# Tuning a minibinder against a nuclear transport factor 2 family protein

The target is a bacterial protein of the nuclear transport factor 2 family, or possibly one domain of it. Its binding site is a patch of strands and neighbouring loops.

Target sequence: MEISTDPGREVFEAIDLPQNGAIGDEPAAIAQALYGTQEFIEGNYTEESLFVGMDPTQAVLLFTRLGLADDSVRGIRYRLEFVPYEGEQWELVWAGQQFMCWPGRGHENWETELCY

Starting binder, 73 residues: QFHIKISNAVKAFLRLLARNFGIPLEEVEEMLEYFVEYGKTPEEMRKELGGYDPRFVEQLYKAVQRQKKEEAQ

Computed backbone of the complex, before any changes:
């Protein structure tokens, strides 16, 4: 599996950061806790974390949810930036999202435009 | 045998690197300590770590440079 190229902040819709809970030992665990499902979703639902930027000063993660139970939205993909935080931890410092729509409900690629 | 104390920031990054490439953390830490101590060039690292994913080797080199910078302070 190839490491994906970072799409960049500019192709995501920036979203507000949570007031709490944005610090932890692992970026992927932070992402799952903040944006992952808390419920069982029947069918072909998946969550995937993929690093698209990694160096000692920053980690950039794409967190992808596919197979949503929503009538129009098939997937939500988050671009999340983390920086080192004390105690061998990471802190989320930027977040953005994209959508992928079910067939007939809008764009079938990753875009910021809403599905219908 | 002298062991380098890996800084917290570098250690956090090594855990990320180890998980992302499926390499045991102890193994990654040992590689870091070795290359910090022996001052290898990127080319020498790639040669010695020829069995590893080149992207892993590149990221490990960045960690080595960061650790050396912190030790110089």
């Amino acid at each position: 599996m190839e490491i994906s190229t970072d799409p960049g902040r500019e192709v995501f819709e920036a979203i507000d950061l949570p007031q709490n809970g944005a610090i932890g030992d692992e970026p992927a665990a932070i992402a799952q806790a903040l944006y992952g499902t808390q419920e069982f979703i029947e069918g072909n639902y998946t969550e995937e974390s993929l690093f698209v930027g990694m160096d000692p000063t920053q980690a950039v993660l794409l967190f992808t949810r596919l197979g949503l139970a929503d009538d129009s939205v098939r997937g939500i993909r988050y671009r999340l930036e983390f920086v080192p935080y004390e105690g061998e931890q990471w802190e989320l410092v930027w977040a953005g999202q994209q959508f992928m729509c079910w067939p007939g409900r809008g764009h079938e690629n990753w875009e910021t435009e809403l599905c219908y | 045998q002298f062991h380098i104390k890996i800084s917290n920031a570098v250690k956090a990054f090594l855990r990320l690197l180890a998980r992302n490439f499926g390499i045991p953390l102890e193994e990654v830490e040992e590689m870091l300590e070795y290359f910090v101590e022996y001052g290898k060039t990127p080319e020498e690292m790639r040669k010695e770590l020829g069995g590893y994913d080149p992207r892993f080797v590149e990221q490990l080199y960045k960690a080595v440079q960061r650790q050396k910078k912190e030790e110089a302070q």

On the target, the strands supply F51, M54, D55 and W90, while the loops supply M1, I3, P56 and the acidic D25, E26 and E88. The starting binder meets this surface with helices 1 and 4.

All structures and effects on binding described here come from computational prediction, not laboratory measurement. Each design is made from, and compared with, the best design so far, called the parent.

## K11L+F21I

Is the binder improved by K11L+F21I?

Prediction: It appears not; binding worsens. On binder helix 1, K11 lies against target E88. Leucine keeps that contact but removes a positive charge beside an acid, a plausible cost. Neither F21 nor I21 holds a steady contact. Binder L17 and D53 pick up target M1, while binder R15 loses its hydrogen bond to the backbone of target D25. Either mutation could be responsible.

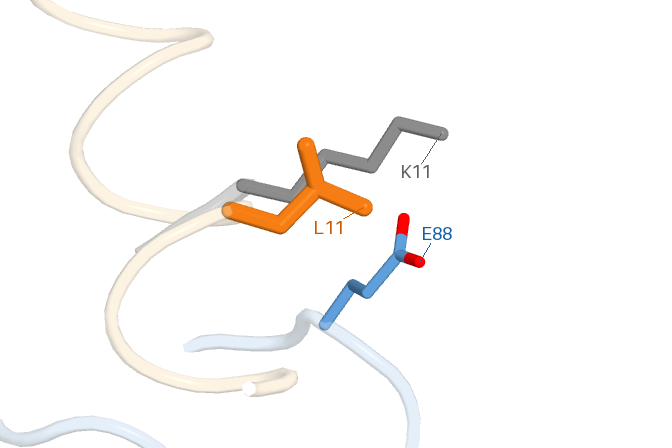
K11L beside target E88, with the old side chain gray, the new one orange and the target in blue. Here and below, any dashes link polar atoms that lie close in one sampled model; the text counts only contacts that most of the models share.

## K11R+R66A

Is the K11R+R66A variant a stronger or weaker binder than the parent?

Prediction: Neither; it is about on par. R11 stays against target E88 and adds a salt bridge to it. On helix 4, A66 still touches target P56, as the arginine did. The new bridge may be worth little, or the two effects may cancel. The parent is retained.

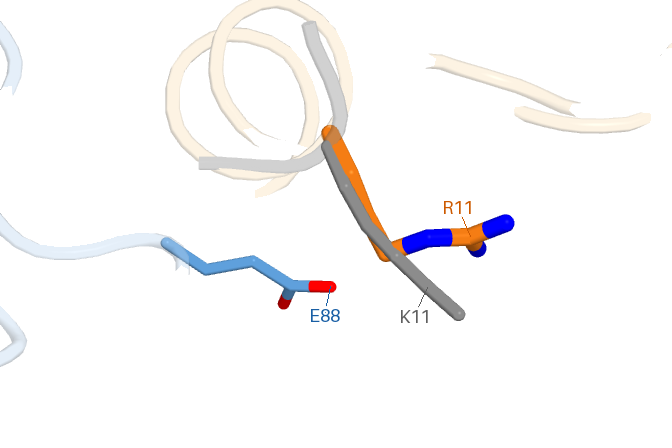
K11R beside target E88.

## K11E+A12R

Does K11E+A12R damage binding to the target?

Prediction: It does; binding suffers badly. In the parent, K11 touches target E88, and A12 tucks against target E88 and W90. The variant has no reliable placement, so its contacts are unknown. Glutamate could repel E88, and arginine may be too long for the space alanine occupies.

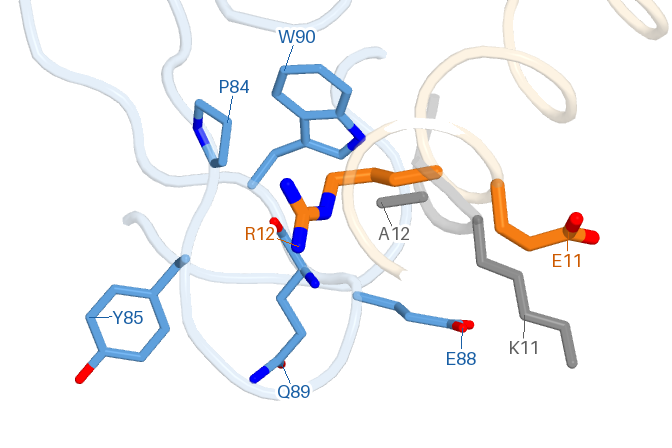
K11E+A12R with target P84, Y85, E88, Q89 and W90.

## F13W+R55E

Does F13W+R55E improve the binder?

Prediction: It appears not; binding becomes far worse. F13 on helix 1 nestles among target M54, D55, P56 and W90, while R55 on helix 4 only grazes target I3. No convincing complex emerges for the variant. Tryptophan's larger ring may not fit, and glutamate adds negative charge near an acidic target, but these effects cannot be separated.

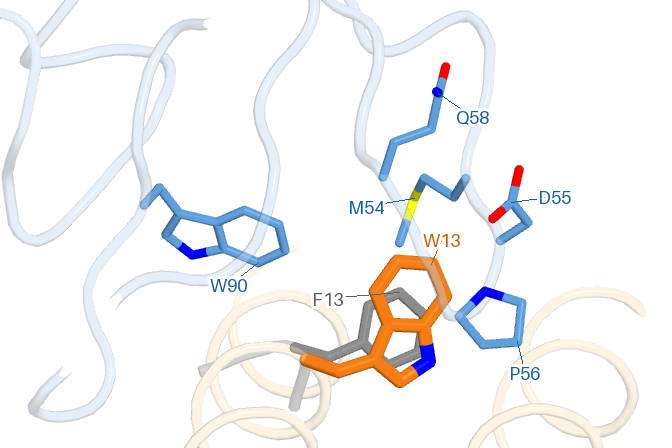
F13W with target M54, D55, P56, Q58 and W90.

## L17G+R55N

Does L17G+R55N bind more strongly or more weakly than the parent?

Prediction: More weakly. L17 on helix 1 rests on target M54, which glycine scarcely reaches, and binder F13 loses contact with target W90. Position 55 stays marginal, with asparagine brushing target E2 and I3. Glycine removes nonpolar surface and tends to loosen helices, making it the likelier cause, though it is not tested alone.

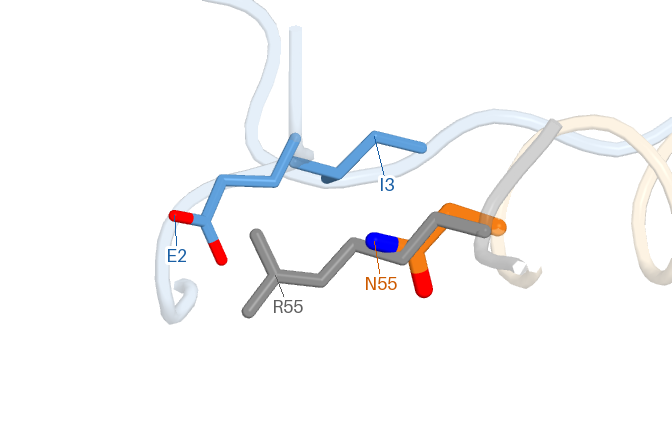
R55N near target E2 and I3.

## F13W+R66E

Is binding harmed by F13W+R66E?

Prediction: It is, severely. In the parent, F13 and R66 both lean on target P56, and F13 also meets target M54, D55 and W90. Where the variant would sit is uncertain. A second large loss involving F13W adds to the suspicion of crowding, although E66 might also be repelled by target D55.

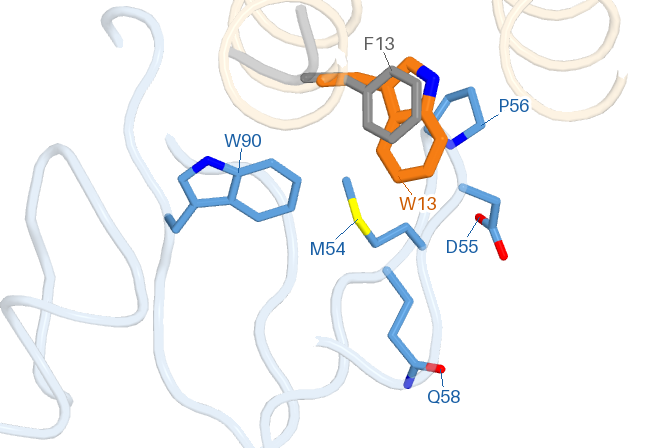
F13W among target M54, D55, P56, Q58 and W90.

## L16N+Q59M

Is the binder improved by L16N+Q59M?

Prediction: It appears not; binding worsens sharply. L16 on helix 1 covers target P27, F51, M54 and W90. Q59 on helix 4 touches target M54 and hydrogen bonds to its backbone. The variant yields no trustworthy contacts. Polar asparagine is probably a poor match for the nonpolar cluster, but methionine also gives up the glutamine amide, so the blame is unsettled.

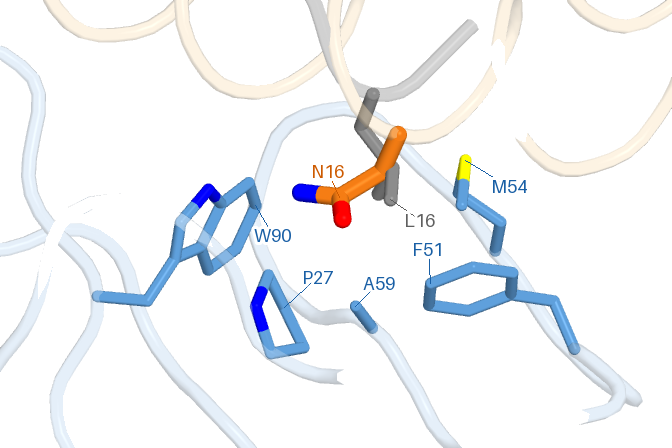
L16N with target P27, F51, M54, A59 and W90.

## N8Y+A12W

Is N8Y+A12W a stronger or weaker binder than the parent?

Prediction: Much weaker. N8 and A12, a turn apart on helix 1, both touch target E88, and A12 also meets target W90. With two large aromatic side chains here, the binder cannot be placed with confidence. Their bulk may hold the helix away from the target.

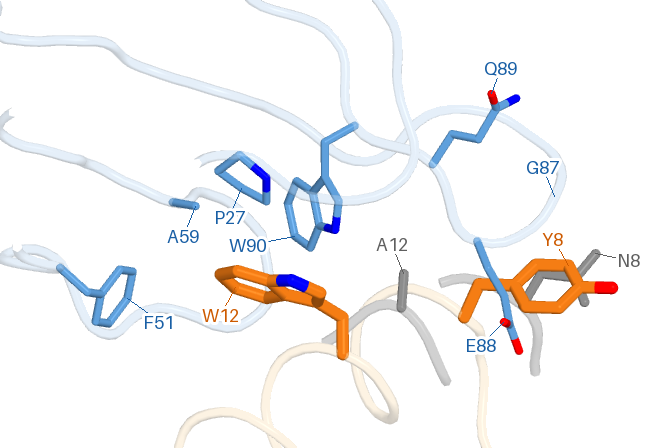
N8Y+A12W with target residues including F51, G87, E88 and W90.

## A63K

Does A63K damage binding?

Prediction: It does; binding suffers greatly. A63 on helix 4 only just reaches target P56, yet lysine alone leaves the binder without a dependable bound position. Losing so faint a contact hardly explains this. More likely, there is no room for a long, charged side chain, either against the target or within the binder.

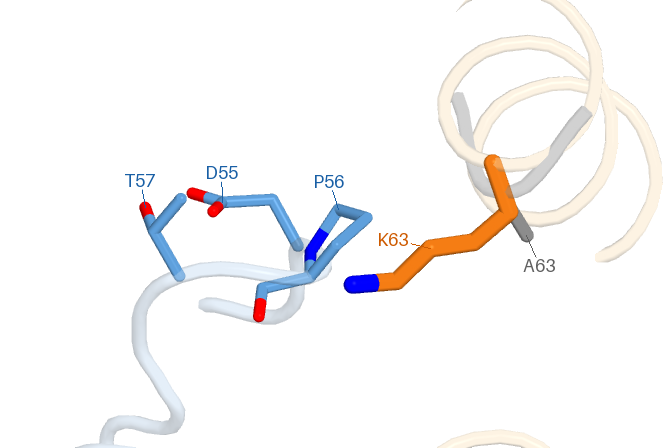
A63K, overlaid on the parent's pose, with target D55, P56 and T57.

## F13V

Does F13V make a better binder?

Prediction: It appears not; binding is far worse. The F13 ring spans target M54, D55, P56 and W90, and with valine no clear binding mode remains. Short, branched valine probably cannot bridge these residues, and it is also less suited to a helix. This single mutation ties the loss directly to position 13.

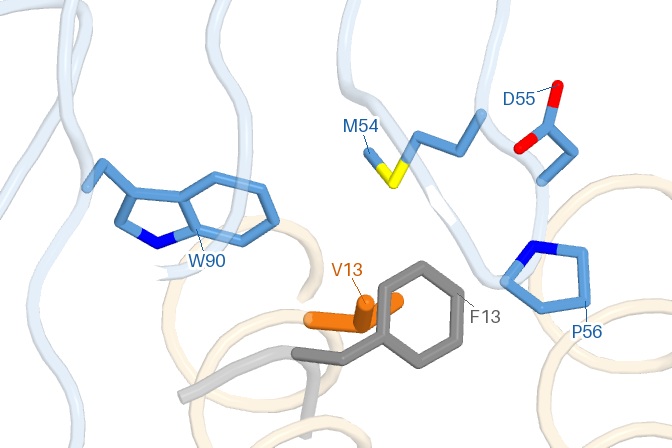
F13V with target M54, D55, P56 and W90.

## A12K+L16F

Is the A12K+L16F variant stronger or weaker than the parent?

Prediction: Far weaker. The parent's A12 and L16 both touch target W90, with A12 also beside target E88 and L16 on target P27, F51 and M54. The variant's placement is unresolved. Both mutations add bulk to the same helix face, so either may crowd it. Every larger residue tried at position 12 accompanies a large predicted loss, though always with a second mutation.

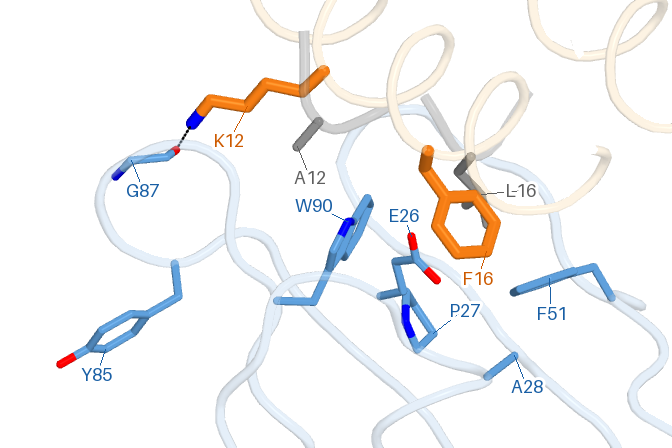
A12K+L16F with target residues including E26, P27, F51 and W90.

## R55A

Does R55A hurt binding to the target?

Prediction: It doesn't; binding is stable. R55 merely skims target I3, and alanine makes no lasting contact. The arginine thus seems dispensable. That points toward the partner mutations in the R55E and R55N designs, without proving glutamate or asparagine harmless. R55A is not carried forward.

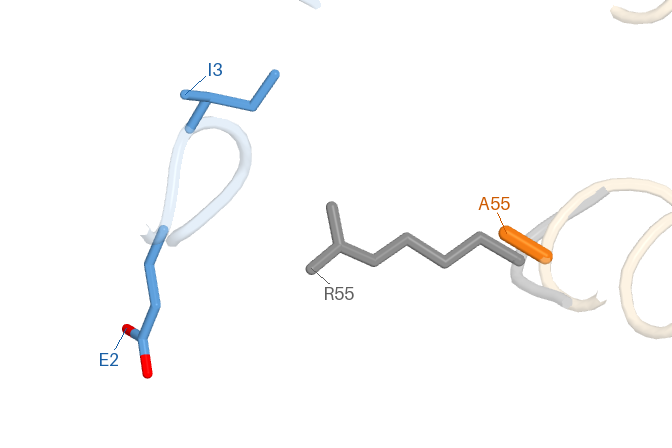
R55A near target E2 and I3.

## F21M

Is the binder improved by F21M?

Prediction: It appears not; binding is essentially unchanged. F21 on helix 1 has no steady partner, whereas methionine reaches target M1. Chain ends are often mobile, which may be why this contact brings no evident gain. The starting design remains the parent.

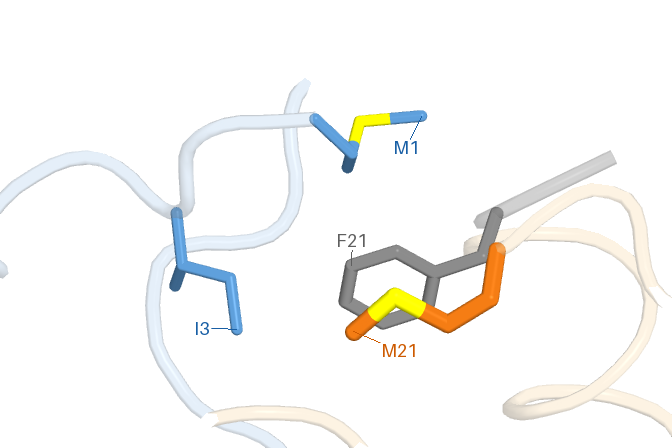
F21M near target M1 and I3.

## Q59L

Is Q59L a stronger or weaker binder than the parent?

Prediction: Stronger. Leucine on helix 4 gives up glutamine's hydrogen bond to the backbone of target M54 but still presses against that residue. On helix 1, N20 now reaches target F51, and F21 reaches target M1. A nonpolar neighbour plausibly suits the methionine better and lets the binder settle closer, outweighing the lost bond. This design becomes the parent.

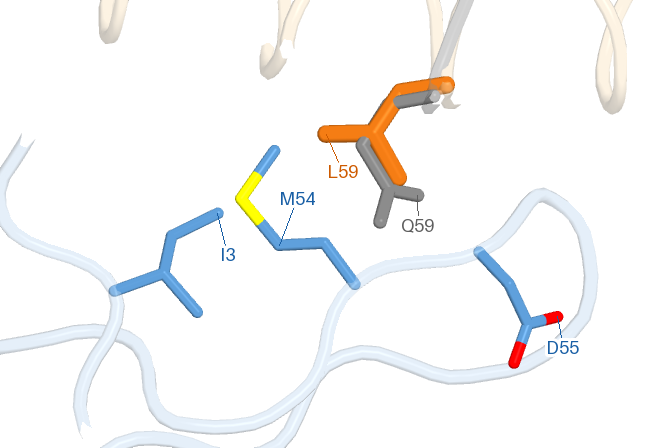
Q59L with target I3, M54 and D55.

## L16V

Does L16V damage binding?

Prediction: It does; binding suffers. Valine touches the same target residues as leucine: P27, F51, M54 and W90. Elsewhere, binder F21 loses target M1, and binder R55 loses target I3. The unchanged local partners don't explain the drop, but the shorter side chain may fit less snugly and shift the binder. The Q59L parent stays.

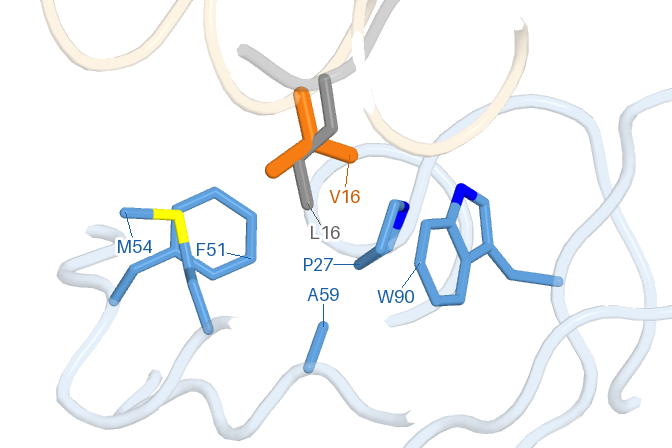
L16V with target P27, F51, M54, A59 and W90.

## N20Q+R66Q

Is the binder improved by N20Q+R66Q?

Prediction: It appears so. Q20 lies on target F51 and M54, as N20 did, and Q66 keeps the contact with target P56. Binder L16 loses target P27 and W90, so the contacts alone don't account for the gain. Glutamine's extra methylene at position 20 may cover the nonpolar patch better, but neither mutation is isolated. Both are carried forward.

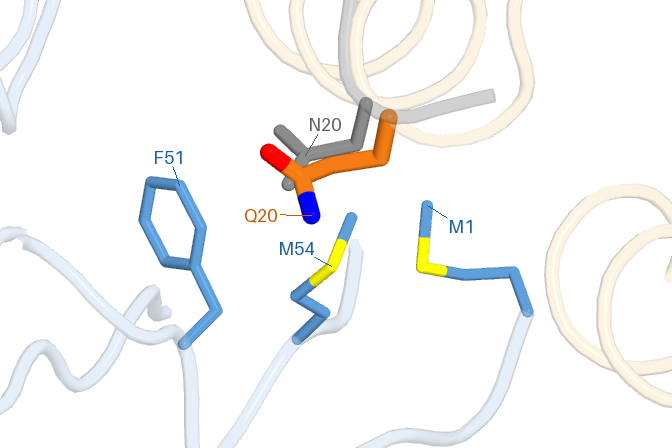
N20Q with target M1, F51 and M54.

## What does this target want from a binder?

The best design overall is N20Q+Q59L+R66Q. It is predicted to bind far better than the start, with a confidently modelled interface.

Final sequence: QFHIKISNAVKAFLRLLARQFGIPLEEVEEMLEYFVEYGKTPEEMRKELGGYDPRFVELLYKAVQQQKKEEAQ

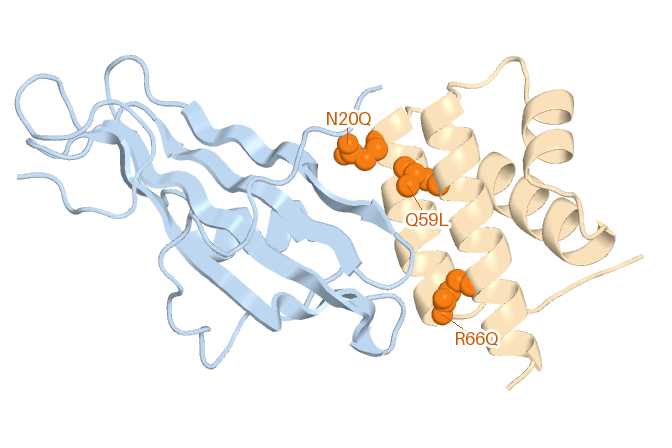
The whole final complex, with the target pale blue, the binder pale orange and the side chains of N20Q+Q59L+R66Q as orange spheres.

The predictions favor a closely fitted nonpolar core over target F51, M54, P56 and W90. On the binder, that means phenylalanine at 13 and leucine at 16, each preferred to valine, and leucine at 59, even at the cost of a hydrogen bond. Glutamines at 20 and 66 are favored as a pair. Alanine suits position 63, and probably position 12.

Around this core, the modelled binder meets acids with positive charge. Its K11 lies against target E88, R15 forms salt bridges with target E26 and E88, and R19 pairs with target E26, though R15 and R19 are never varied. Binder positions 21 and 55 look more forgiving, accepting methionine and alanine respectively.

The predictions argue against lysine at 63 and valine at 13 or 16. Less certainly, because the mutations come in pairs, they also discourage bulk at 12, tryptophan at 13, asparagine or phenylalanine at 16, glycine at 17 and loss of the positive charge at 11.